Client: The target is the bacterial transcription elongation factor GreA: MPQYLSEEGLEQCKQELEELKLKRQETAKRLEEAKALGDLSENQEYSSAREAQAFNEGKILELEQLLREATVIDKNHRSSVARIGSTIEVRANGKTQSFTIVGSEEANPATGKISNESPLGKSFLDRKAGDKVEVETPGGKVVYTIVTIK

The starting nanobody, numbered sequentially along its chain, is: QVQLVESGGGLVQPGGSLRLSCAASGFTGFFTRVKTMGWFRQAPGQGLEAVAAIDVRSGSTYYADSVKGRFTISRDNSKNTLYLQMNSLRAEDTAVYYCAADRARGPLIELFVDYWGQGTLVTVSS

Backbone model:
């Protein structure tokens, strides 16, 4: 699946990657110092240092892969159908709300940013105003009516 | 692709305890894009209720008021396993419990969840 990022999200990922690469030196030093402590203290500190290194290296690999594979969202693209980058107004159960369809890395439920890969986000892709969209979870089905697409 | 498989459900008497497990599987490399994991439950004839959640990076936890003080969510990163320790179980805790994982940070919201498990039944009965 292609990974989508806003231009701002792409820059933030680049900055985070740079920070993690700098932290790589600190993590390596911590591991070397833990080795130097010997057996009495080493199991806890050595294990902690190894976990920190693995976590940091794992995040670096994840961000490098994301940056290689990311497609930048054109937020100025207008369309009569919902696409990644679209903001849609929907109605369900007599209530109106807005969602913005974003890449999974930028999803934020509190601000109505839904992932294009989530069941909710997938259900809206390629739909148009007036369409009824059924979303299914273990809890059941919710039917949304699309009111507007921006 | 990540798959979530729950286990540990079963029949237990009121006041008893169970520990649910949720194993992540189905991809090679890394499990690192998930930011929030947690548990939902659905009692017979009821809607889906968020029970507990944990932020994968910080370890911060959230609990529904109905389970606070009785349930404990935890995660074992080395085994890619999420746990729900359920103590002082009551008849009202009878439900199918679902593991959930989300790439978004913040509270687990049913419609925003990226990955669902198949569910495991917990029955609390005399």
């Amino acid at each position: 699946m292609p990974q989508y990022l806003s231009e701002e999200g792409l820059e933030q990922c680049k900055q985070e990657l740079e920070e993690l690469k700098l932290k790589r030196q600190e993590t390596a030093k911590r591991l070397e110092e833990a080795k130097a402590l010997g057996d009495l203290s080493e199991n806890q500190e050595y294990s902690s240092a190894r976990e920190a290194q693995a976590f940091n290296e794992g995040k670096i690999l994840e961000l490098e892969q994301l940056l290689r594979e990311a497609t930048v969202i054109d937020k100025n693209h207008r369309s009569s159908v919902a696409r990644i980058g679209s903001t849609i107004e929907v109605r369900a159960n007599g209530k109106t709300q807005s969602f913005t369809i974003v890449g999974s890395e930028e999803a934020n439920p509190a601000t109505g940013k839904i992932s294009n890969e989530s069941p909710l986000g997938k259900s809206f892709l390629d739909r148009k105003a007036g369409d009824k969209v059924e979303v299914e979870t273990p809890g059941g089905k919710v039917v949304y009516t699309i009111v507007t697409i921006k | 692709q990540v798959q979530l498989v729950e286990s540990g459900g079963g029949l237990v008497q009121p006041g008893g305890s169970l520990r649910l497990s949720c194993a992540a599987s189905g991809f090679t490399g890394f499990f690192t894009r998930v930011k929030t994991m947690g548990w939902f439950r659905q009692a017979p004839g009821q809607g889906l209720e968020a029970v507990a959640a944990i932020d994968v990076r910080s370890g911060s936890t959230y609990y529904a008021d109905s389970v606070k003080g009785r349930f404990t969510i935890s995660r074992d990163n080395s085994k890619n396993t999420l746990y729900l320790q359920m103590n002082s179980l009551r008849a009202e805790d009878t439900a199918v419990y679902y593991c959930a994982a989300d790439r978004a940070r913040g509270p687990l919201i049913e419609l925003f969840v990226d990955y669902w498990g198949q569910g495991t039944l917990v029955t609390v009965s005399s």

Consultant: All structures and changes in binding discussed here are computed predictions, not laboratory measurements.

Client: The first candidate is R57S/E110T. The binder's R57, in CDR2, sits near the like-charged target K59, and its E110, in CDR3, touches and hydrogen-bonds to target T137. What happens?

Consultant: Computed binding goes down from the starting design. No reliable bound arrangement emerges, so the contacts cannot tell us which change is responsible.

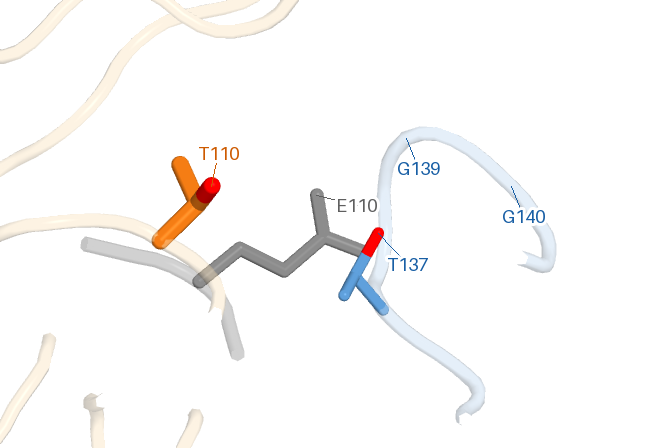
E110T beside target T137, G139 and G140, with the old side chain gray, the new one orange and target residues blue. Here and below, any dashes link polar atoms that lie close in one sampled model; some don't hold up in repeat predictions, and the text doesn't count them.

Client: What about T32S/E110K? T32, in CDR1, hydrogen-bonds to target E62, and E110 has its bond to target T137.

Consultant: This ranks lower than the start, and its placement on GreA is uncertain. Lysine reverses the charge and cannot accept a hydrogen bond as glutamate does, which may matter, but T32S could also contribute.

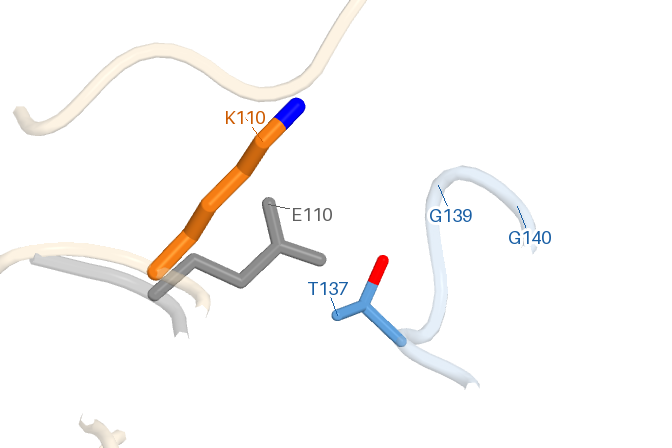
E110K with target T137, G139 and G140.

Client: A104G removes a CDR3 methyl group that rests against target A107 and P109. How does it fare?

Consultant: It is predicted to be tolerated, and the starting design remains the current lead. Glycine makes a backbone-to-backbone hydrogen bond with target S104, perhaps offsetting the lost packing.

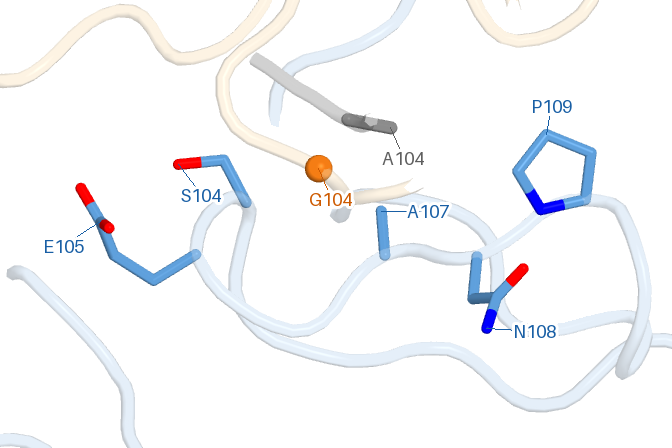
A104G among target S104, A107 and P109.

Client: I109V/F112V shrinks two CDR3 side chains. Both touch target P109, and F112 also meets target F99 and I114.

Consultant: That is a predicted loss, with no dependable model of the complex. The valines may be too short to cover this nonpolar patch, though their effects cannot be separated.

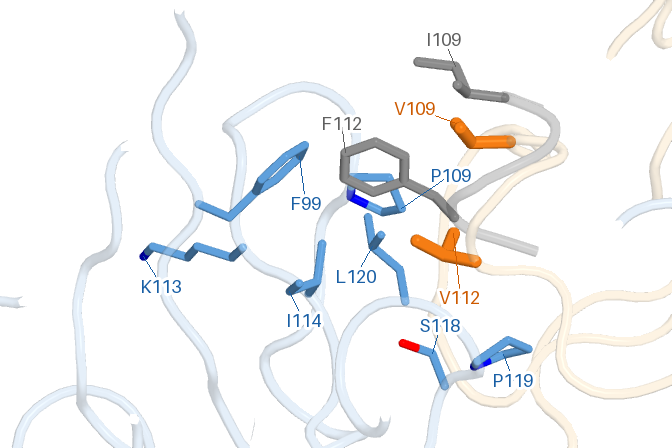
I109V/F112V near target F99, P109 and I114.

Client: And T32I, replacing the threonine that hydrogen-bonds to target E62?

Consultant: Computed binding is about level, so the change is not kept. Isoleucine lies against target K59 and E62, while the binder's R33 loses its salt bridge to E62. New packing may roughly balance the missing polar contacts.

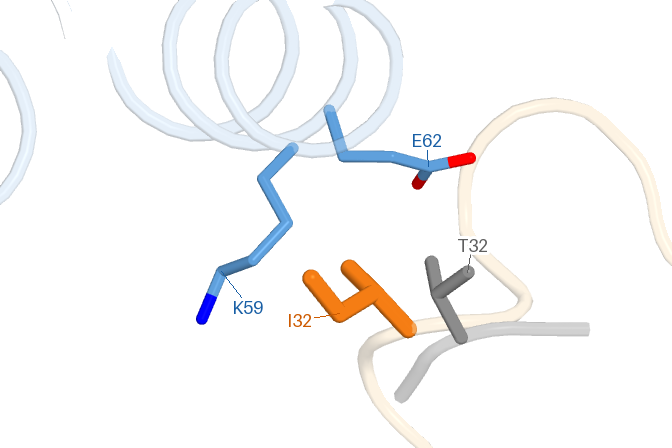
T32I next to target K59 and E62.

Client: In G29F/R57T, the CDR1 glycine has no steady target contact, and R57 is the arginine near target K59. What is the result?

Consultant: The pair is predicted to be advantageous and becomes the current lead. Both new residues only graze target F55, but the binder's F30 now packs against F55, and its F31 against target G58. Its K35 comes near the like-charged K59, and its R33 loses the salt bridge to target E62. Removing the arginine's repulsion or settling CDR1 onto this helix could explain the gain; neither change is isolated.

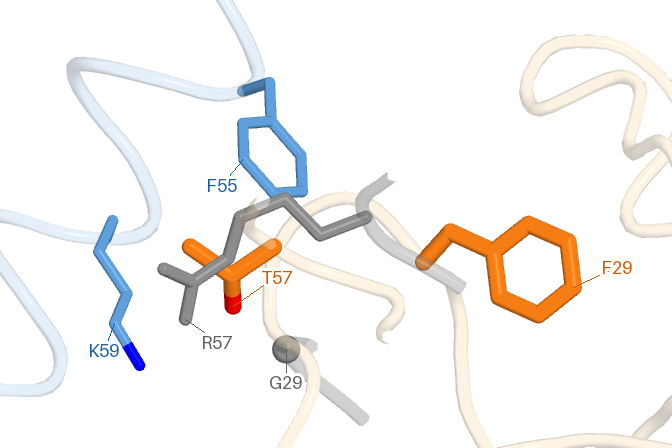
G29F/R57T with target F55 and K59.

Client: How about A104M/E110D? The alanine contacts target A107 and P109, and the glutamate bonds to target T137.

Consultant: Computed binding falls sharply, and the binder has no trustworthy placement. Methionine might crowd the target loop, or the shorter aspartate might fail to reach T137, but both are conjectures.

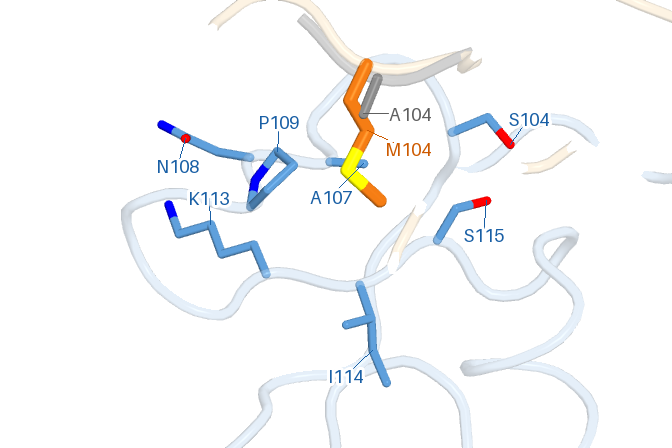
A104M overlaid on the earlier design's pose, near target S104, A107 and P109.

Client: P107H/D114L changes a CDR3 proline that brushes target P109 and A110, and a CDR3 aspartate resting on target S118.

Consultant: It ranks far below the current lead. There is no reliable complex to explain why. Losing proline could loosen the loop, and leucine may suit the polar surroundings poorly.

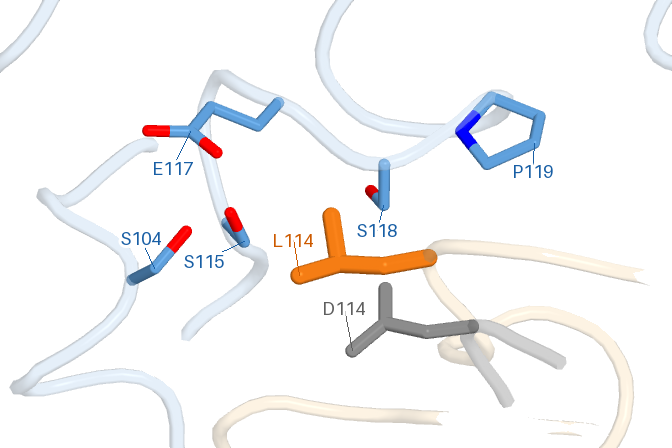
D114L beside target S115, E117 and S118.

Client: What of R105N/F112S? R105, in CDR3, lightly contacts target E16, A107, N108 and P109. F112 now sits against target F99, P109, I114 and L120.

Consultant: This candidate is predicted to be damaging. N105 hydrogen-bonds to the backbone of target A107, including through its own backbone, but S112 retains only target P109. The new bonds probably cannot repay the loss of a large ring from a hydrophobic patch.

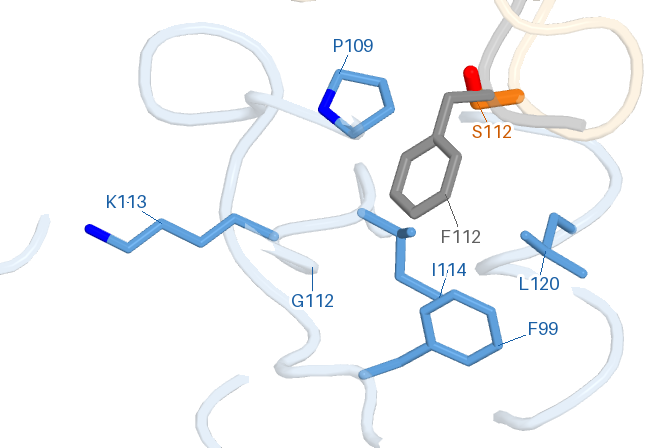
F112S among target F99, P109, I114 and L120.

Client: D114H changes only the aspartate lying against target S118. How does that rank?

Consultant: Higher, and it joins G29F/R57T in the current lead. Histidine keeps the S118 contact and adds a hydrogen bond to target S115. The binder's R103 gains a salt bridge to target E105, and its K35 is no longer close to target K59. The new bond likely helps, as may removing a negative charge near target E117.

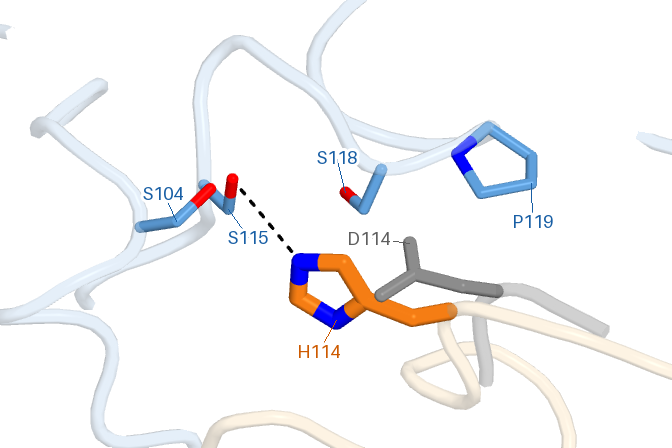
D114H with target S104, S115 and S118.

Client: Consider E110K/L111Y. E110 bonds to target T137, while its CDR3 neighbor L111 leans on target V142.

Consultant: The predicted loss is large. Tyrosine contacts both T137 and V142, but lysine only skims T137, without the hydrogen bond. The binder's framework W116 also loses T137, and its R103 loses the bridge to target E105. New CDR1 contacts with target E51 and Q3 evidently do not compensate. Disruption around T137 is a plausible cause, though the bulkier tyrosine may share the blame.

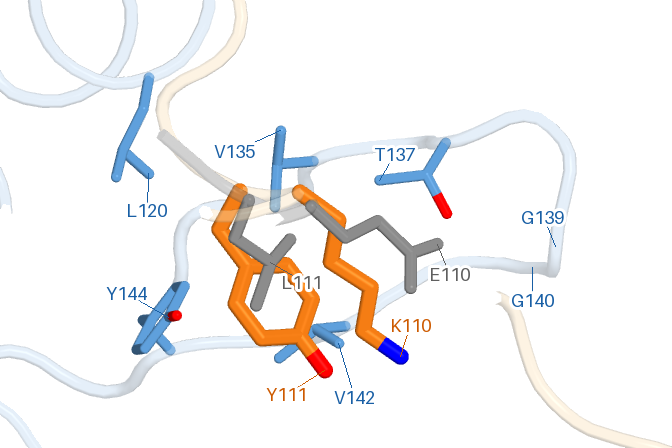
E110K/L111Y near target T137, G139 and V142.

Client: What does A104T do, where alanine meets target A107 and P109?

Consultant: Computed binding is essentially unchanged, and the current lead keeps alanine. Threonine touches the same residues, and the binder's H114 adds packing against target S115. There seems to be room for threonine, with little to gain.

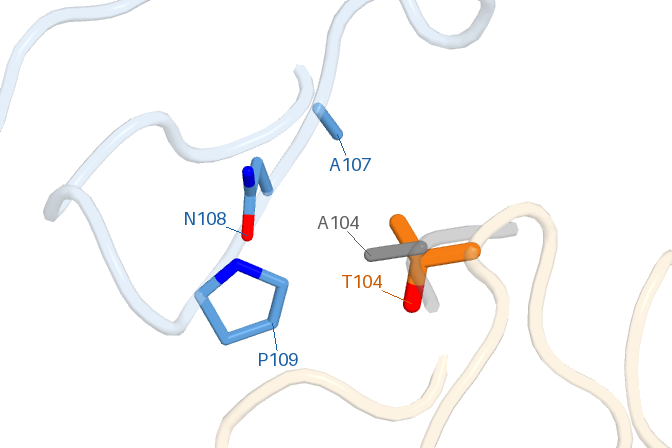
A104T beside target A107, N108 and P109.

Client: I109Q/H114D replaces the isoleucine on target P109 and the histidine that bonds to target S115 and touches S118.

Consultant: It is inferior by the score. Glutamine makes only glancing contact with target P109 and A110. Aspartate keeps S118 but lacks the S115 bond, and the binder's R103 loses its bridge to target E105. Undoing the earlier histidine gain could be explanation enough, so glutamine's effect is unclear.

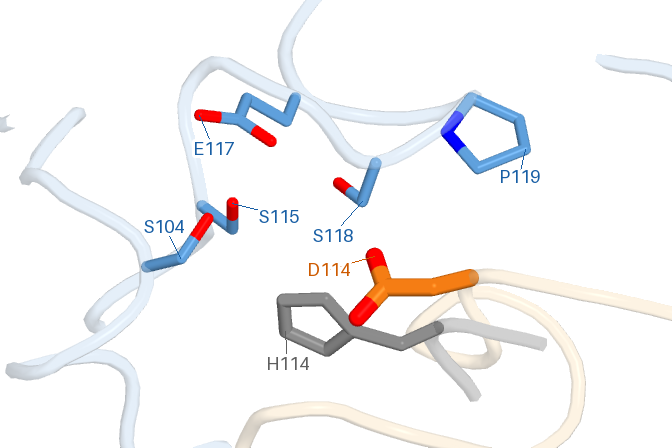
H114D among target S115, E117 and S118.

Client: And T32Q/F112L? T32 now rests on target F55, G58 and K59 and bonds to E62. F112 covers target F99, P109, I114 and L120.

Consultant: Computed binding goes down. Glutamine retains only K59, and leucine no longer reaches F99. The binder also loses R33's packing with target E62, R103's bridge to target E105 and H114's bond to target S115. Leucine may be an incomplete substitute for the ring, but both sites shed contacts.

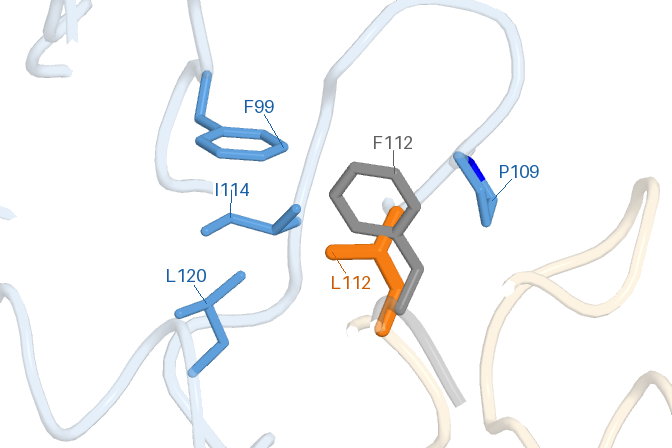
F112L with target F99, P109, I114 and L120.

Client: In R103L/A104T, the CDR3 arginine touches and hydrogen-bonds to target S104 and forms salt bridges with target E105 and E117. The alanine contacts target A107 and P109. What follows?

Consultant: A predicted gain, and both changes enter the current lead. Leucine packs against target S104 and E117, and threonine against A107. The binder's R33 now bridges to E117, besides touching and hydrogen-bonding to target Q3. Since A104T alone is neutral, R103L is the likelier driver, although they may cooperate. Arginine's salt bridges may be dispensable because leucine fills the space while R33 takes over an acidic partner.

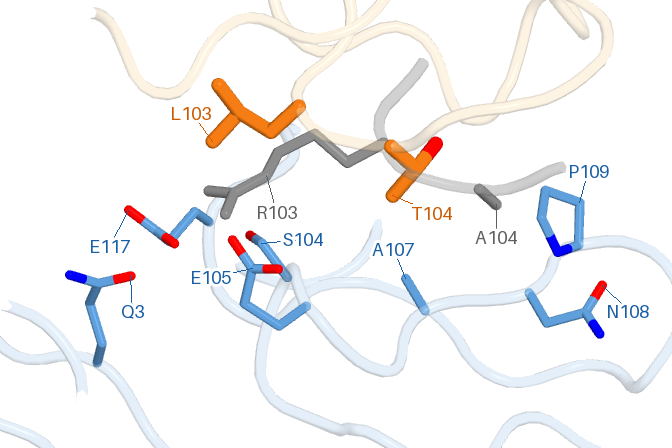
R103L/A104T near target S104, E105, A107 and E117.

Client: What about H114N? The histidine bonds to target S115 and now lies against both E117 and S118.

Consultant: It is predicted to be severely damaging. Asparagine keeps only S118. Although it can form hydrogen bonds, it probably lacks the reach and flat surface that let the ring engage the other two residues.

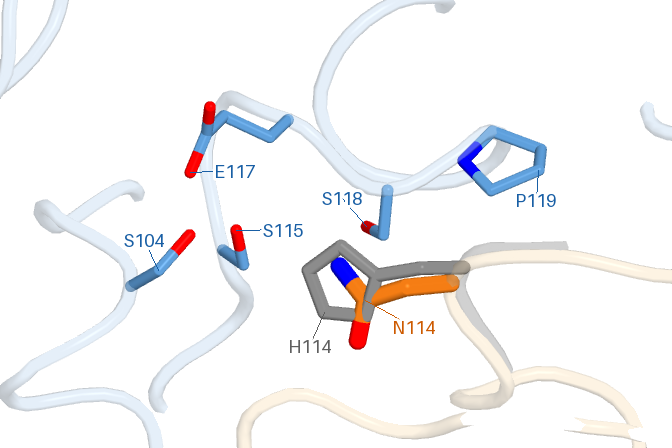
H114N beside target S115, E117 and S118.

Client: R33Y/F112V alters the arginine engaging target Q3 and E117, and the phenylalanine on target F99, P109, I114 and L120.

Consultant: That ranks far lower, with no convincing bound arrangement. Tyrosine cannot form the salt bridge, and valine offers much less nonpolar surface, so either or both could be responsible.

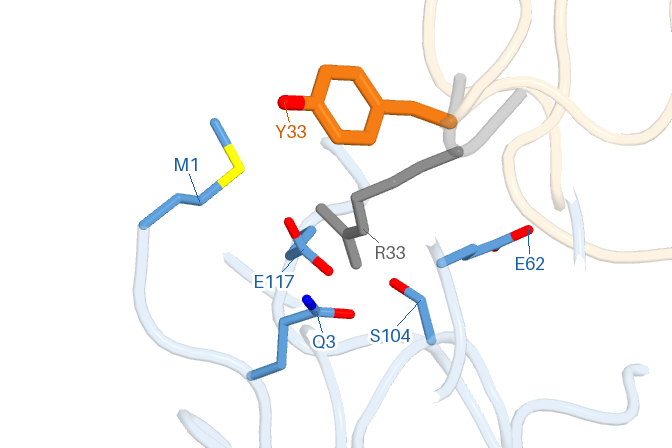
R33Y overlaid on the earlier design's pose, near target Q3, E62 and E117.

Client: And T104V, where the threonine touches target A107?

Consultant: Computed binding drops steeply, and the binder cannot be placed with confidence. Valine is nearly the same shape, with a methyl replacing the hydroxyl. Yet alanine and glycine serve without a hydroxyl in earlier designs, so the contacts do not explain this result.

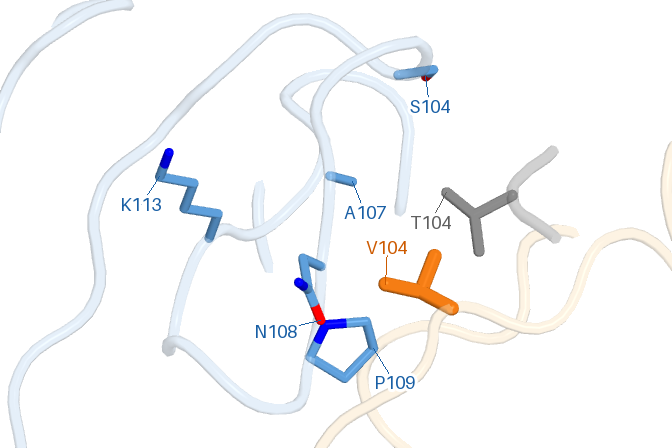
T104V overlaid on the earlier design's pose, near target S104, A107 and P109.

Client: Which design is best overall?

Consultant: The one carrying G29F/R57T/R103L/A104T/D114H. It ranks far above the start, with moderate confidence in its predicted interface. Its sequence is: QVQLVESGGGLVQPGGSLRLSCAASGFTFFFTRVKTMGWFRQAPGQGLEAVAAIDVTSGSTYYADSVKGRFTISRDNSKNTLYLQMNSLRAEDTAVYYCAADLTRGPLIELFVHYWGQGTLVTVSS

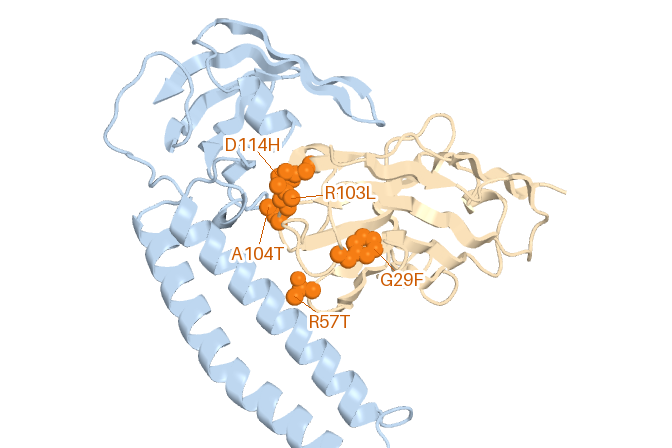
The whole final complex, with the target pale blue, the binder pale orange and side chains that differ from the start as orange spheres.

Client: So what does GreA want from a binder?

Consultant: The predictions favor an interface carried largely by CDR3. They favor phenylalanine at binder position 112, covering target F99, P109, I114 and L120, and glutamate at 110, bonding to target T137. Every candidate replacing either ranks lower, though always with a second change. Histidine at binder position 114, reaching target S115, has the cleanest support, outranking aspartate and asparagine in single changes. Leucine at 103 is favored alongside threonine at 104, with the binder's R33 supplying the positive charge for target E117.

Around that core, the binder's F30 and F31 meet the helix bearing target F55 and G58, with F29 and a neutral T57 favored as a pair. Its L111 covers target V142, and its framework L48, Y98 and W116 gather around target P138, although those framework positions are untested.

The predictions argue against shrinking the binder's F112, shortening E110 or reversing its charge, giving up the H114 ring, or placing valine at 104 beside L103.